Side-chain replacements in a minibinder against a bacterial nucleoside phosphorylase

The starting design was a helical minibinder of 77 residues, sitting with two helices and its C-terminal tail against the strands and loops of a bacterial pyrimidine/purine nucleoside phosphorylase. All structures and binding effects described here were computed, not measured.

Target sequence: MAFPEKLTSVAIKVAANVYFDGAVVSRSVELPDGAKKTLGFMQRGQYEFNTRQAELMDIVSGSVEVMIPGADGPIRAVGGESFHVPADVEFAITVNEPTDYVCSFLPD

Starting binder sequence: DARREVERLAYEILAALGTREADRIHNRIWRLVKDDPDLLFRAVSIMLRYYGELDPYKRRRLYRFIERFVSGEGLRI

Structure prediction before any mutation:
């Protein structure tokens, strides 16, 4: 699934979300229709995150392997690919190279 | 026992400040406390007990962890 090259008319939270001592950094944005996303960058490494809402992860460029509780095994994604993470889980993500992503928070 | 585990992890995060491991410990604490205000209070109380003994960088990092606990958010990508 291709992600649009740019988002327009968005509100951007000025303060970045900084995790794992700077290895993962994202910015929170809100689209005009109220949809919420983060635009992020991850250095190579392994990280864990939590979900409240289900999330759609669009990998813009890079390479990841994701471990989600209850799934039939790891999910691999490279630039141009996407995956979903269920609500209310902790997931592990292995980042194989510097990776850009867009995370969309899906309605309940 | 969840209380004992939360107390142990609260001391561990203090020792891990300034490393990627601190965020990992934060996630473990949050999973235990997100639906239990008494455990959340206990974790934050331990962190605050030692706050003044930390160098300024570690203090700022700990402040952000406490802020996330209080706001009811885990680490969201």
């Amino acid at each position: 699934m291709a992600f649009p090259e740019k988002l327009t008319s968005v509100a951007i939270k000025v303060a970045a979300n900084v995790y794992f001592d700077g290895a993962v950094v994202s910015r929170s944005v809100e689209l005009p229709d109220g949809a919420k996303k983060t635009l992020g960058f991850m250095q190579r490494g392994q990280y864990e995150f939590n979900t409240r809402q289900a999330e759609l992860m669009d990998i813009v460029s890079g390479s990841v392997e994701v471990m989600i509780p209850g799934a039939d095994g790891p999910i691999r994604a490279v630039g141009g690919e996407s995956f979903h993470v269920p609500a209310d889980v902790e997931f592990a993500i292995t980042v194989n190279e510097p990776t850009d992503y867009v995370c969309s928070f899906l309605p309940d | 026992d969840a209380r004992r585990e939360v107390e142990r992890l609260a001391y561990e995060i203090l020792a891990a400040l300034g490393t990627r491991e601190a965020d990992r410990i934060h996630n473990r604490i949050w999973r235990l406390v997100k639906d239990d205000p008494d455990l959340l209070f206990r974790a934050v109380s331990i962190m605050l007990r030692y706050y003044g003994e930390l160098d300024p960088y570690k203090r700022r990092r700990l402040y952000r962890f406490i802020e996330r606990f209080v706001s009811g958010e885990g680490l969201r990508i």

On binder helix 2, R20 and D23 lay against target F20, R24 formed a salt bridge with target E48, and N27 hydrogen-bonded to that glutamate's backbone. Helix 4 met the target between A16 and D21. The binder's terminal I77 nestled among target F49, M57, F91, Y101 and C103. Each trial altered the best binder so far, called the parent sequence. Residues below are the binder's unless labelled as the target's.

Trial 1 made the replacement D23->K, and predicted affinity fell sharply. The aspartate had rested against target Y19 and F20 and hydrogen-bonded to the latter's backbone, whereas the variant could not be placed reliably. Lysine is longer, oppositely charged and unable to accept a hydrogen bond, any of which could have spoiled the fit.

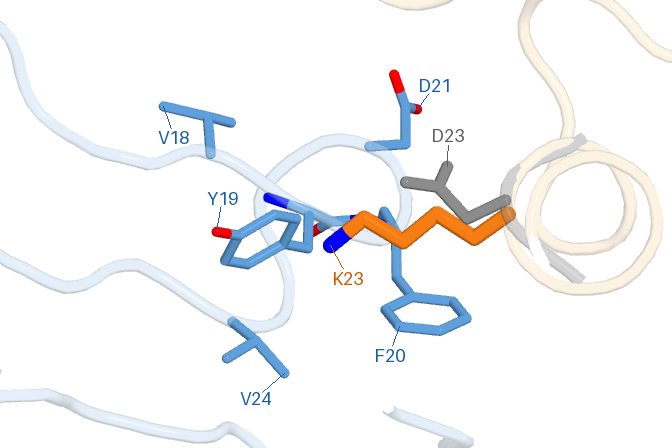
D23->K overlaid on the parent's pose, with the old side chain gray, the new one orange, and target V18, Y19, F20, D21 and V24 blue. Dashes in these pictures mark polar contacts in a single prediction; a bond that most other predictions lack is treated as absent in the text.

Trial 2 combined D23->E with R24->K, and the modelled interface deteriorated. Besides its salt bridge, R24 had bonded to the backbone of target Q46. Both charges were preserved, yet no dependable binding arrangement emerged, suggesting that shape mattered at one or both positions.

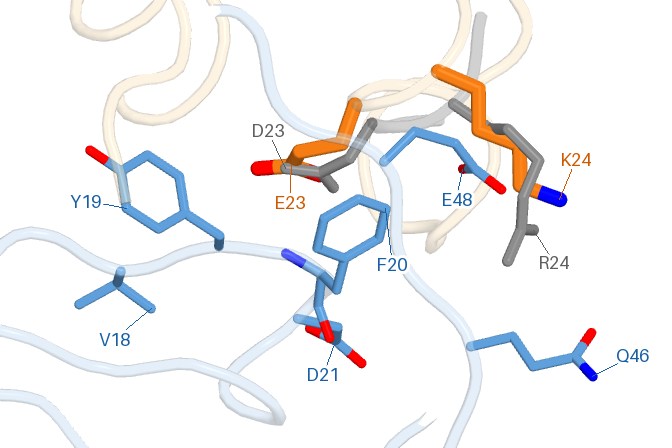
D23->E and R24->K beside target Y19, F20, Q46 and E48.

In trial 3, R20->Y and I77->P left predicted affinity about the same, so neither was kept. Tyrosine still touched target F20 but exchanged contacts with target A23 and Q43 for target Y47 and the Q46 backbone. Proline retained isoleucine's hydrophobic neighbours and its backbone hydrogen bonds to target S26, T38 and Y101. The pocket apparently accommodated another compact, nonpolar residue, although opposing effects of the two replacements could have cancelled.

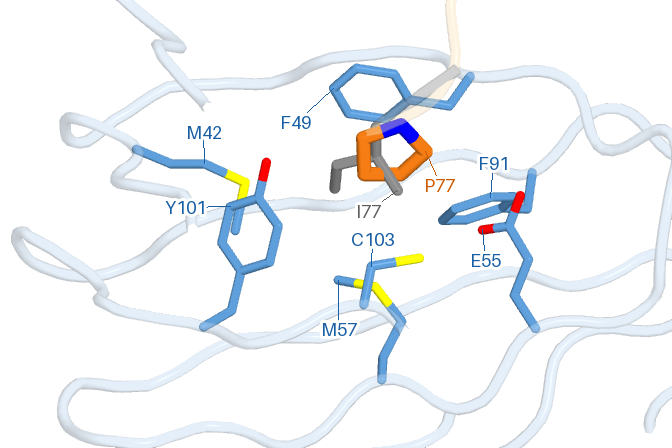
I77->P among target F49, M57, F91, Y101 and C103.

Trial 4 introduced D23->A, with a negative predicted effect. The variant's position on the target was uncertain. A methyl group offers less packing surface than aspartate and cannot hydrogen-bond to the target F20 backbone, which may explain the loss.

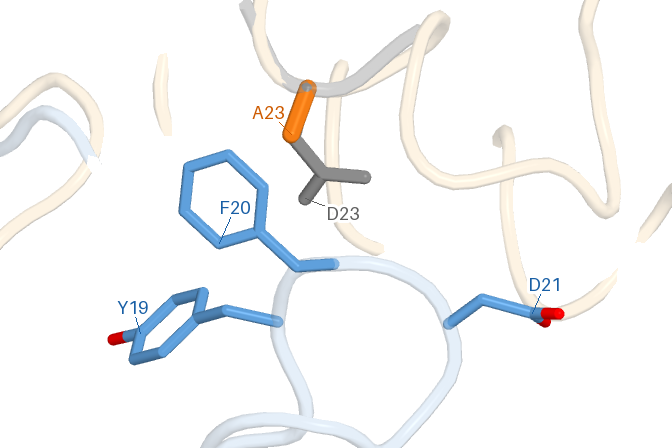
D23->A beside target Y19, F20 and D21.

D23->N, in trial 5, was predicted to destabilize the complex. Asparagine is close to aspartate in size and can form hydrogen bonds, but it yielded no trustworthy model of the interface. The site beside target F20 may therefore favor a negative charge as well as a short side chain.

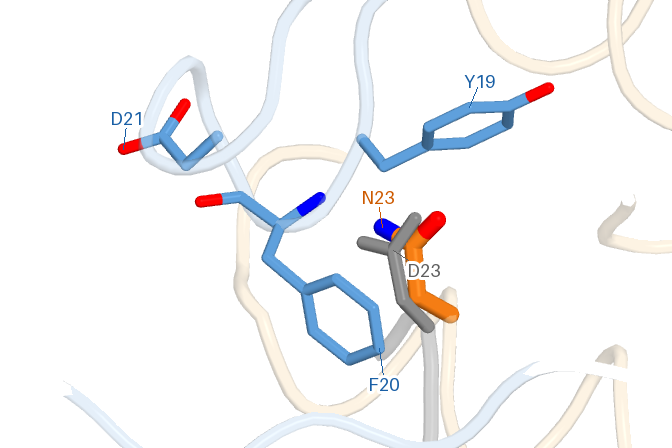
D23->N next to target Y19, F20 and D21.

With D23->V in trial 6, the modelled interface deteriorated severely. No new contacts could be assigned with confidence. Valine lacks a polar group for the target backbone, and its branched shape is poorly suited to helices, so both may have contributed.

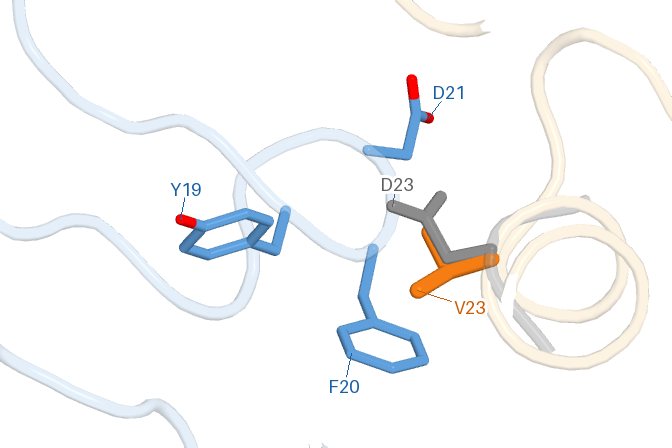
D23->V overlaid on the parent's pose, near target Y19, F20 and D21.

Trial 7 paired D23->I with I77->Y, and the predicted effect was strongly negative. The binder found no convincing placement. Isoleucine could not supply the hydrogen bond to target F20, and tyrosine may have crowded the terminal pocket, but their contributions could not be separated.

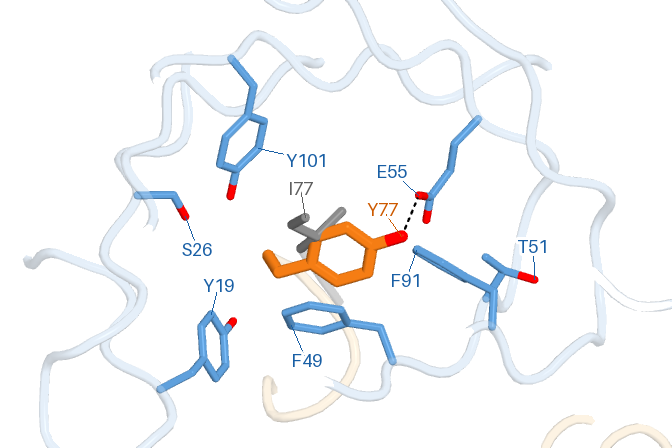
I77->Y among target Y19, S26, F49, E55, F91 and Y101.

In trial 8, D23->W and I77->R were predicted to destabilize the complex greatly. The bound geometry was unresolved. Plausible causes were a bulky ring in place of the small aspartate and a charge where isoleucine had lain among largely hydrophobic target residues.

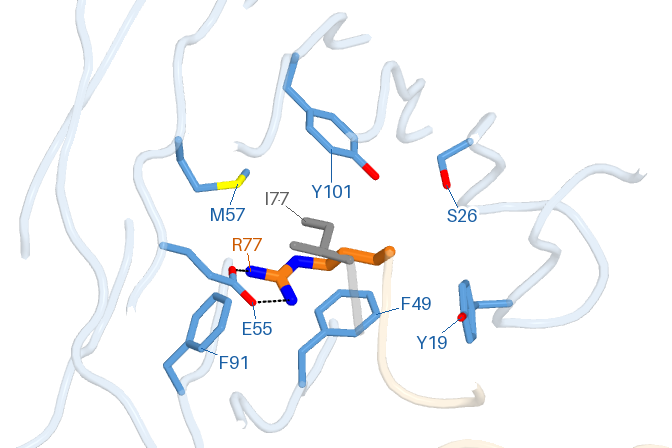
I77->R among target F49, E55, M57, F91 and Y101.

Trial 9 tested N27->Q with R64->Y, and the predicted effect was roughly neutral. Glutamine bonded to target N50 instead of the target E48 backbone. Tyrosine gave up arginine's bond to the target A16 backbone and leaned on target Y19, while R68 lost its contacts with target V18 and Y19. Gains and losses seemed to balance, and the parent sequence stayed unchanged.

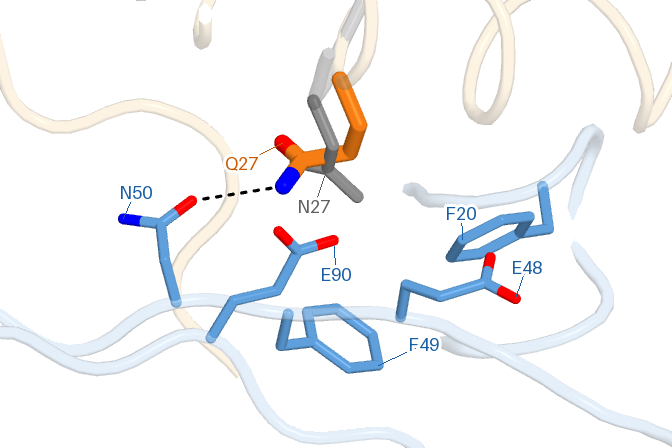
N27->Q near target F20, E48, F49, N50 and E90.

T19->W and I77->F came together in trial 10, where predicted affinity fell steeply. T19 had only grazed target D21, whereas I77 had been well enclosed, and the variant gave no reliable contacts to compare. Phenylalanine may have been too large for the pocket despite being hydrophobic, though the tryptophan could also have been responsible.

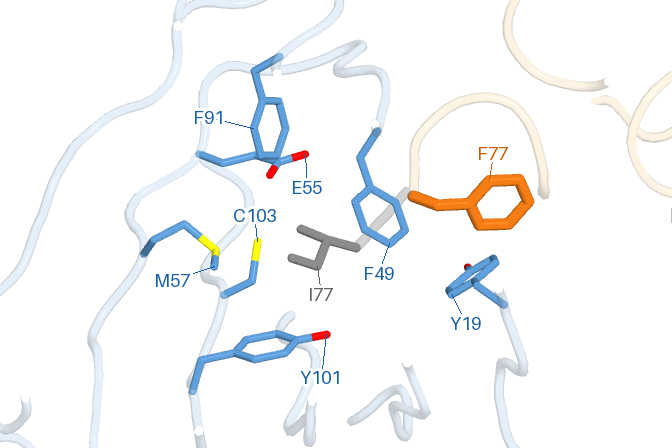
I77->F overlaid on the parent's pose, among target F49, M57, F91, Y101 and C103.

Trial 11 made the replacement N27->E, and the modelled interface deteriorated. How the variant would sit was unclear. Asparagine can donate a hydrogen bond to the target E48 backbone, while glutamate cannot, and the added charge was probably unwelcome near target E48 and E90.

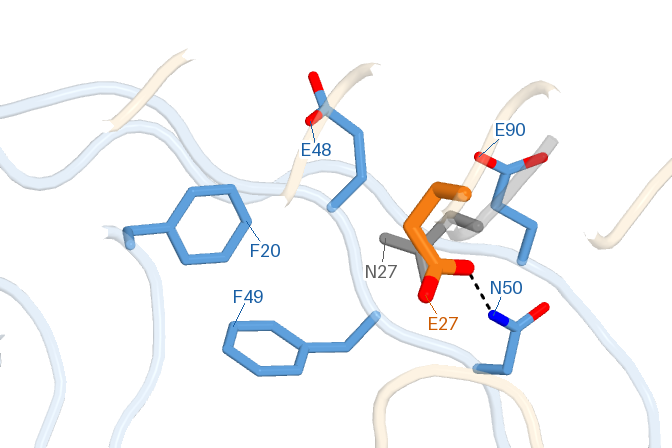
N27->E near target E48, F49, N50 and E90.

Trial 12 introduced R20->Q, and predicted affinity rose. Glutamine stayed against target F20 but dropped arginine's contacts with target A23 and Q43, while R24 gained packing against target F20. The smaller, neutral residue may have let helix 2 settle around that ring. This variant became the parent sequence.

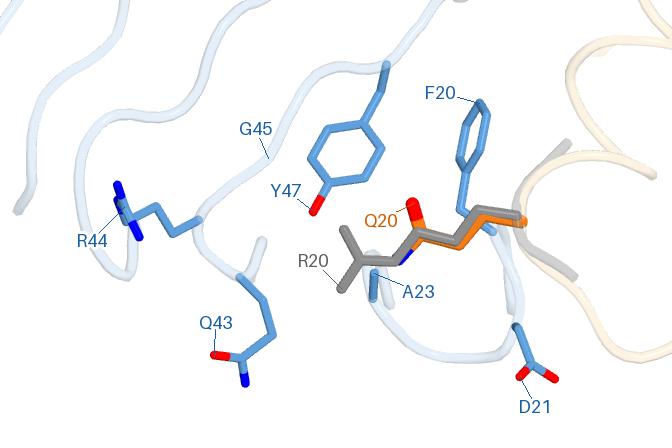
R20->Q beside target F20, A23, Q43 and Y47.

In trial 13, Y57->H and R68->Y had a positive predicted effect. In this parent, R68 only lay against target Y19; tyrosine kept that contact and added a hydrogen bond to the target V18 backbone. Histidine lost Y57's bond to target D21, but R61 left the target V18 backbone and formed a salt bridge with that aspartate. Q20 also gained a bond to the target F20 backbone. Tyrosine's ring and hydroxyl seemed well matched to this strand, although neither replacement was tested alone. Both were carried forward.

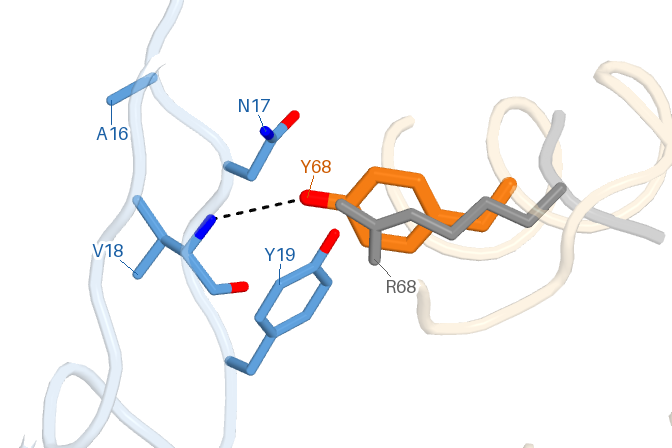
R68->Y alongside target A16, N17, V18 and Y19.

T19->S, in trial 14, was predicted to stabilize the complex. Neither threonine nor serine made a lasting contact with the target from this loop. Elsewhere, R64 traded its bond to the target A16 backbone for packing against target V18. The contacts did not explain the gain, but S19 joined the parent sequence.

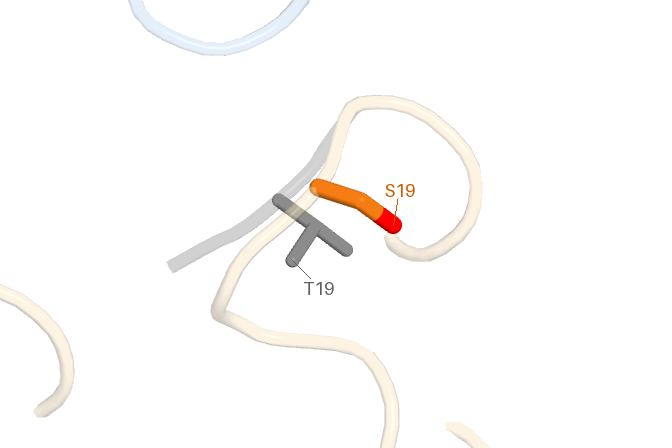
T19->S, with no target residue close enough to be drawn.

Trial 15 combined K34->Q with Y68->V, and the modelled interface deteriorated markedly. K34 had made a backbone hydrogen bond to target R52 despite their like charges, and Y68 had engaged target V18 and Y19. Neither new residue held a consistent contact, and the R61 salt bridge and some packing by R64 and L75 also disappeared. Valine was probably too short to reach the strand, though the loss at position 34 may have mattered too.

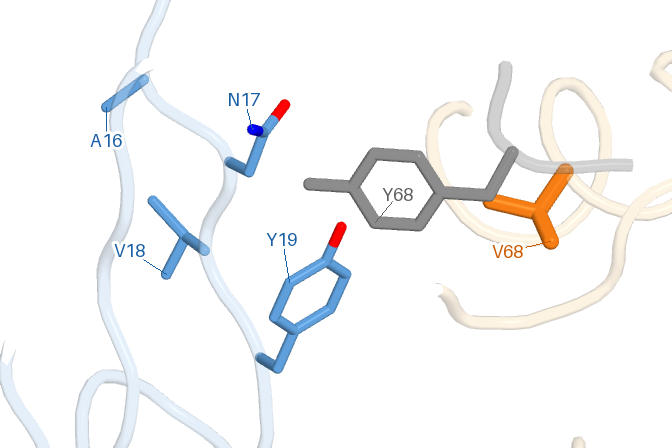
Y68->V alongside target A16, N17, V18 and Y19.

With L75->P in trial 16, predicted affinity fell. Leucine had covered target Y19 and F20 and shared a backbone hydrogen bond with target N50, whereas proline merely brushed target Y19 and N50. Proline has no backbone NH to donate and a shorter reach, so it likely removed both kinds of support.

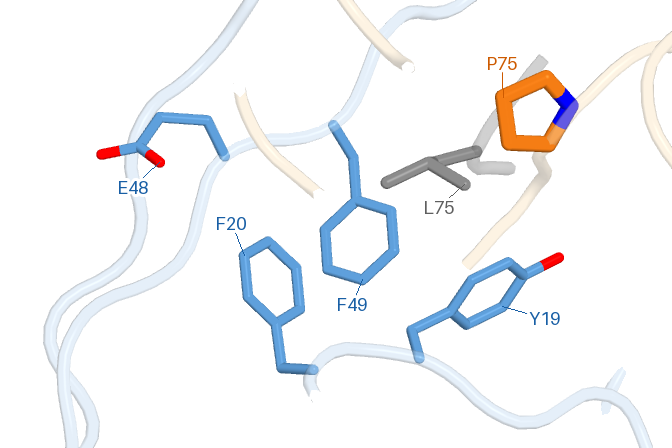
L75->P near target Y19, F20, E48 and F49.

Trial 17 paired R61->V with R76->H, and the modelled interface improved. Valine gave up the salt bridge to target D21 without finding another partner. Histidine kept the backbone hydrogen bond to target Y19 but lost arginine's packing against target F105. These losses offered no explanation for the gain, but they suggested that both contacts were dispensable. The two replacements were kept.

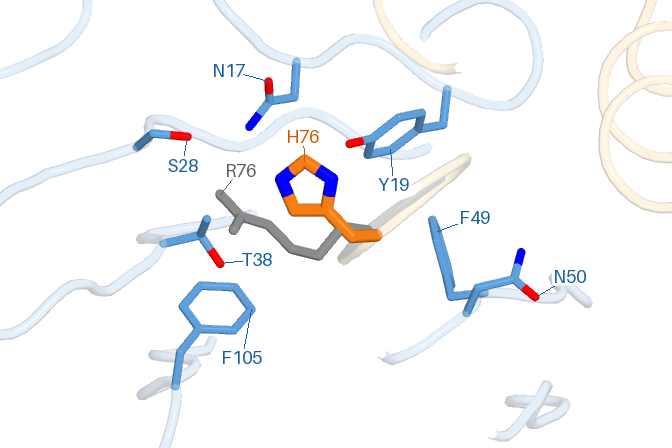
R76->H near target N17, Y19, S28, T38 and F105.

The best design overall carried T19->S, R20->Q, Y57->H, R61->V, R68->Y and R76->H. Its predicted affinity was far above that of the starting design, and its interface was modelled with confidence.

Final binder sequence: DARREVERLAYEILAALGSQEADRIHNRIWRLVKDDPDLLFRAVSIMLRYYGELDPHKRRVLYRFIEYFVSGEGLHI

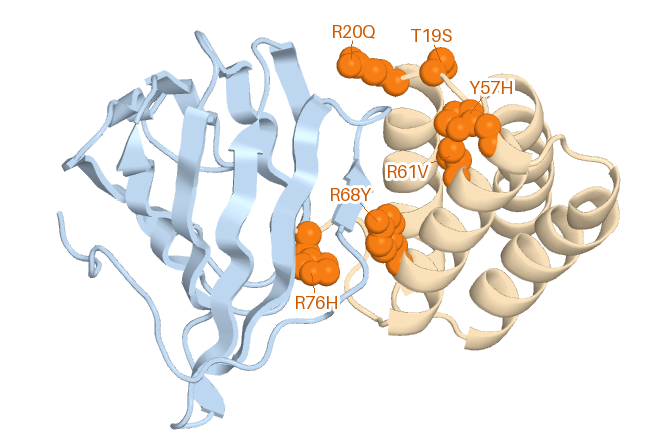
The final complex, with the target pale blue, the binder pale orange, and side chains that differ from the start as orange spheres.

Taken together, the predictions favored a binder that surrounded target Y19 and F20, hydrogen-bonded to the nearby backbone, and filled the pocket lined by target F49, M57, F91, Y101 and C103. On helix 2, that meant aspartate at 23, glutamine rather than arginine at 20, and a neutral amide at 27, with R24 paired to target E48. On helix 4, the favored designs had tyrosine at 68. In the tail, they had leucine at 75, a backbone hydrogen bond from 76, and a compact, nonpolar residue at 77. The predictions argued against replacing D23, even with asparagine, and against an acid at 27 or proline at 75. Less certainly, because the evidence came from paired replacements, they also disfavored valine at 68 and aromatic or positively charged side chains at 77.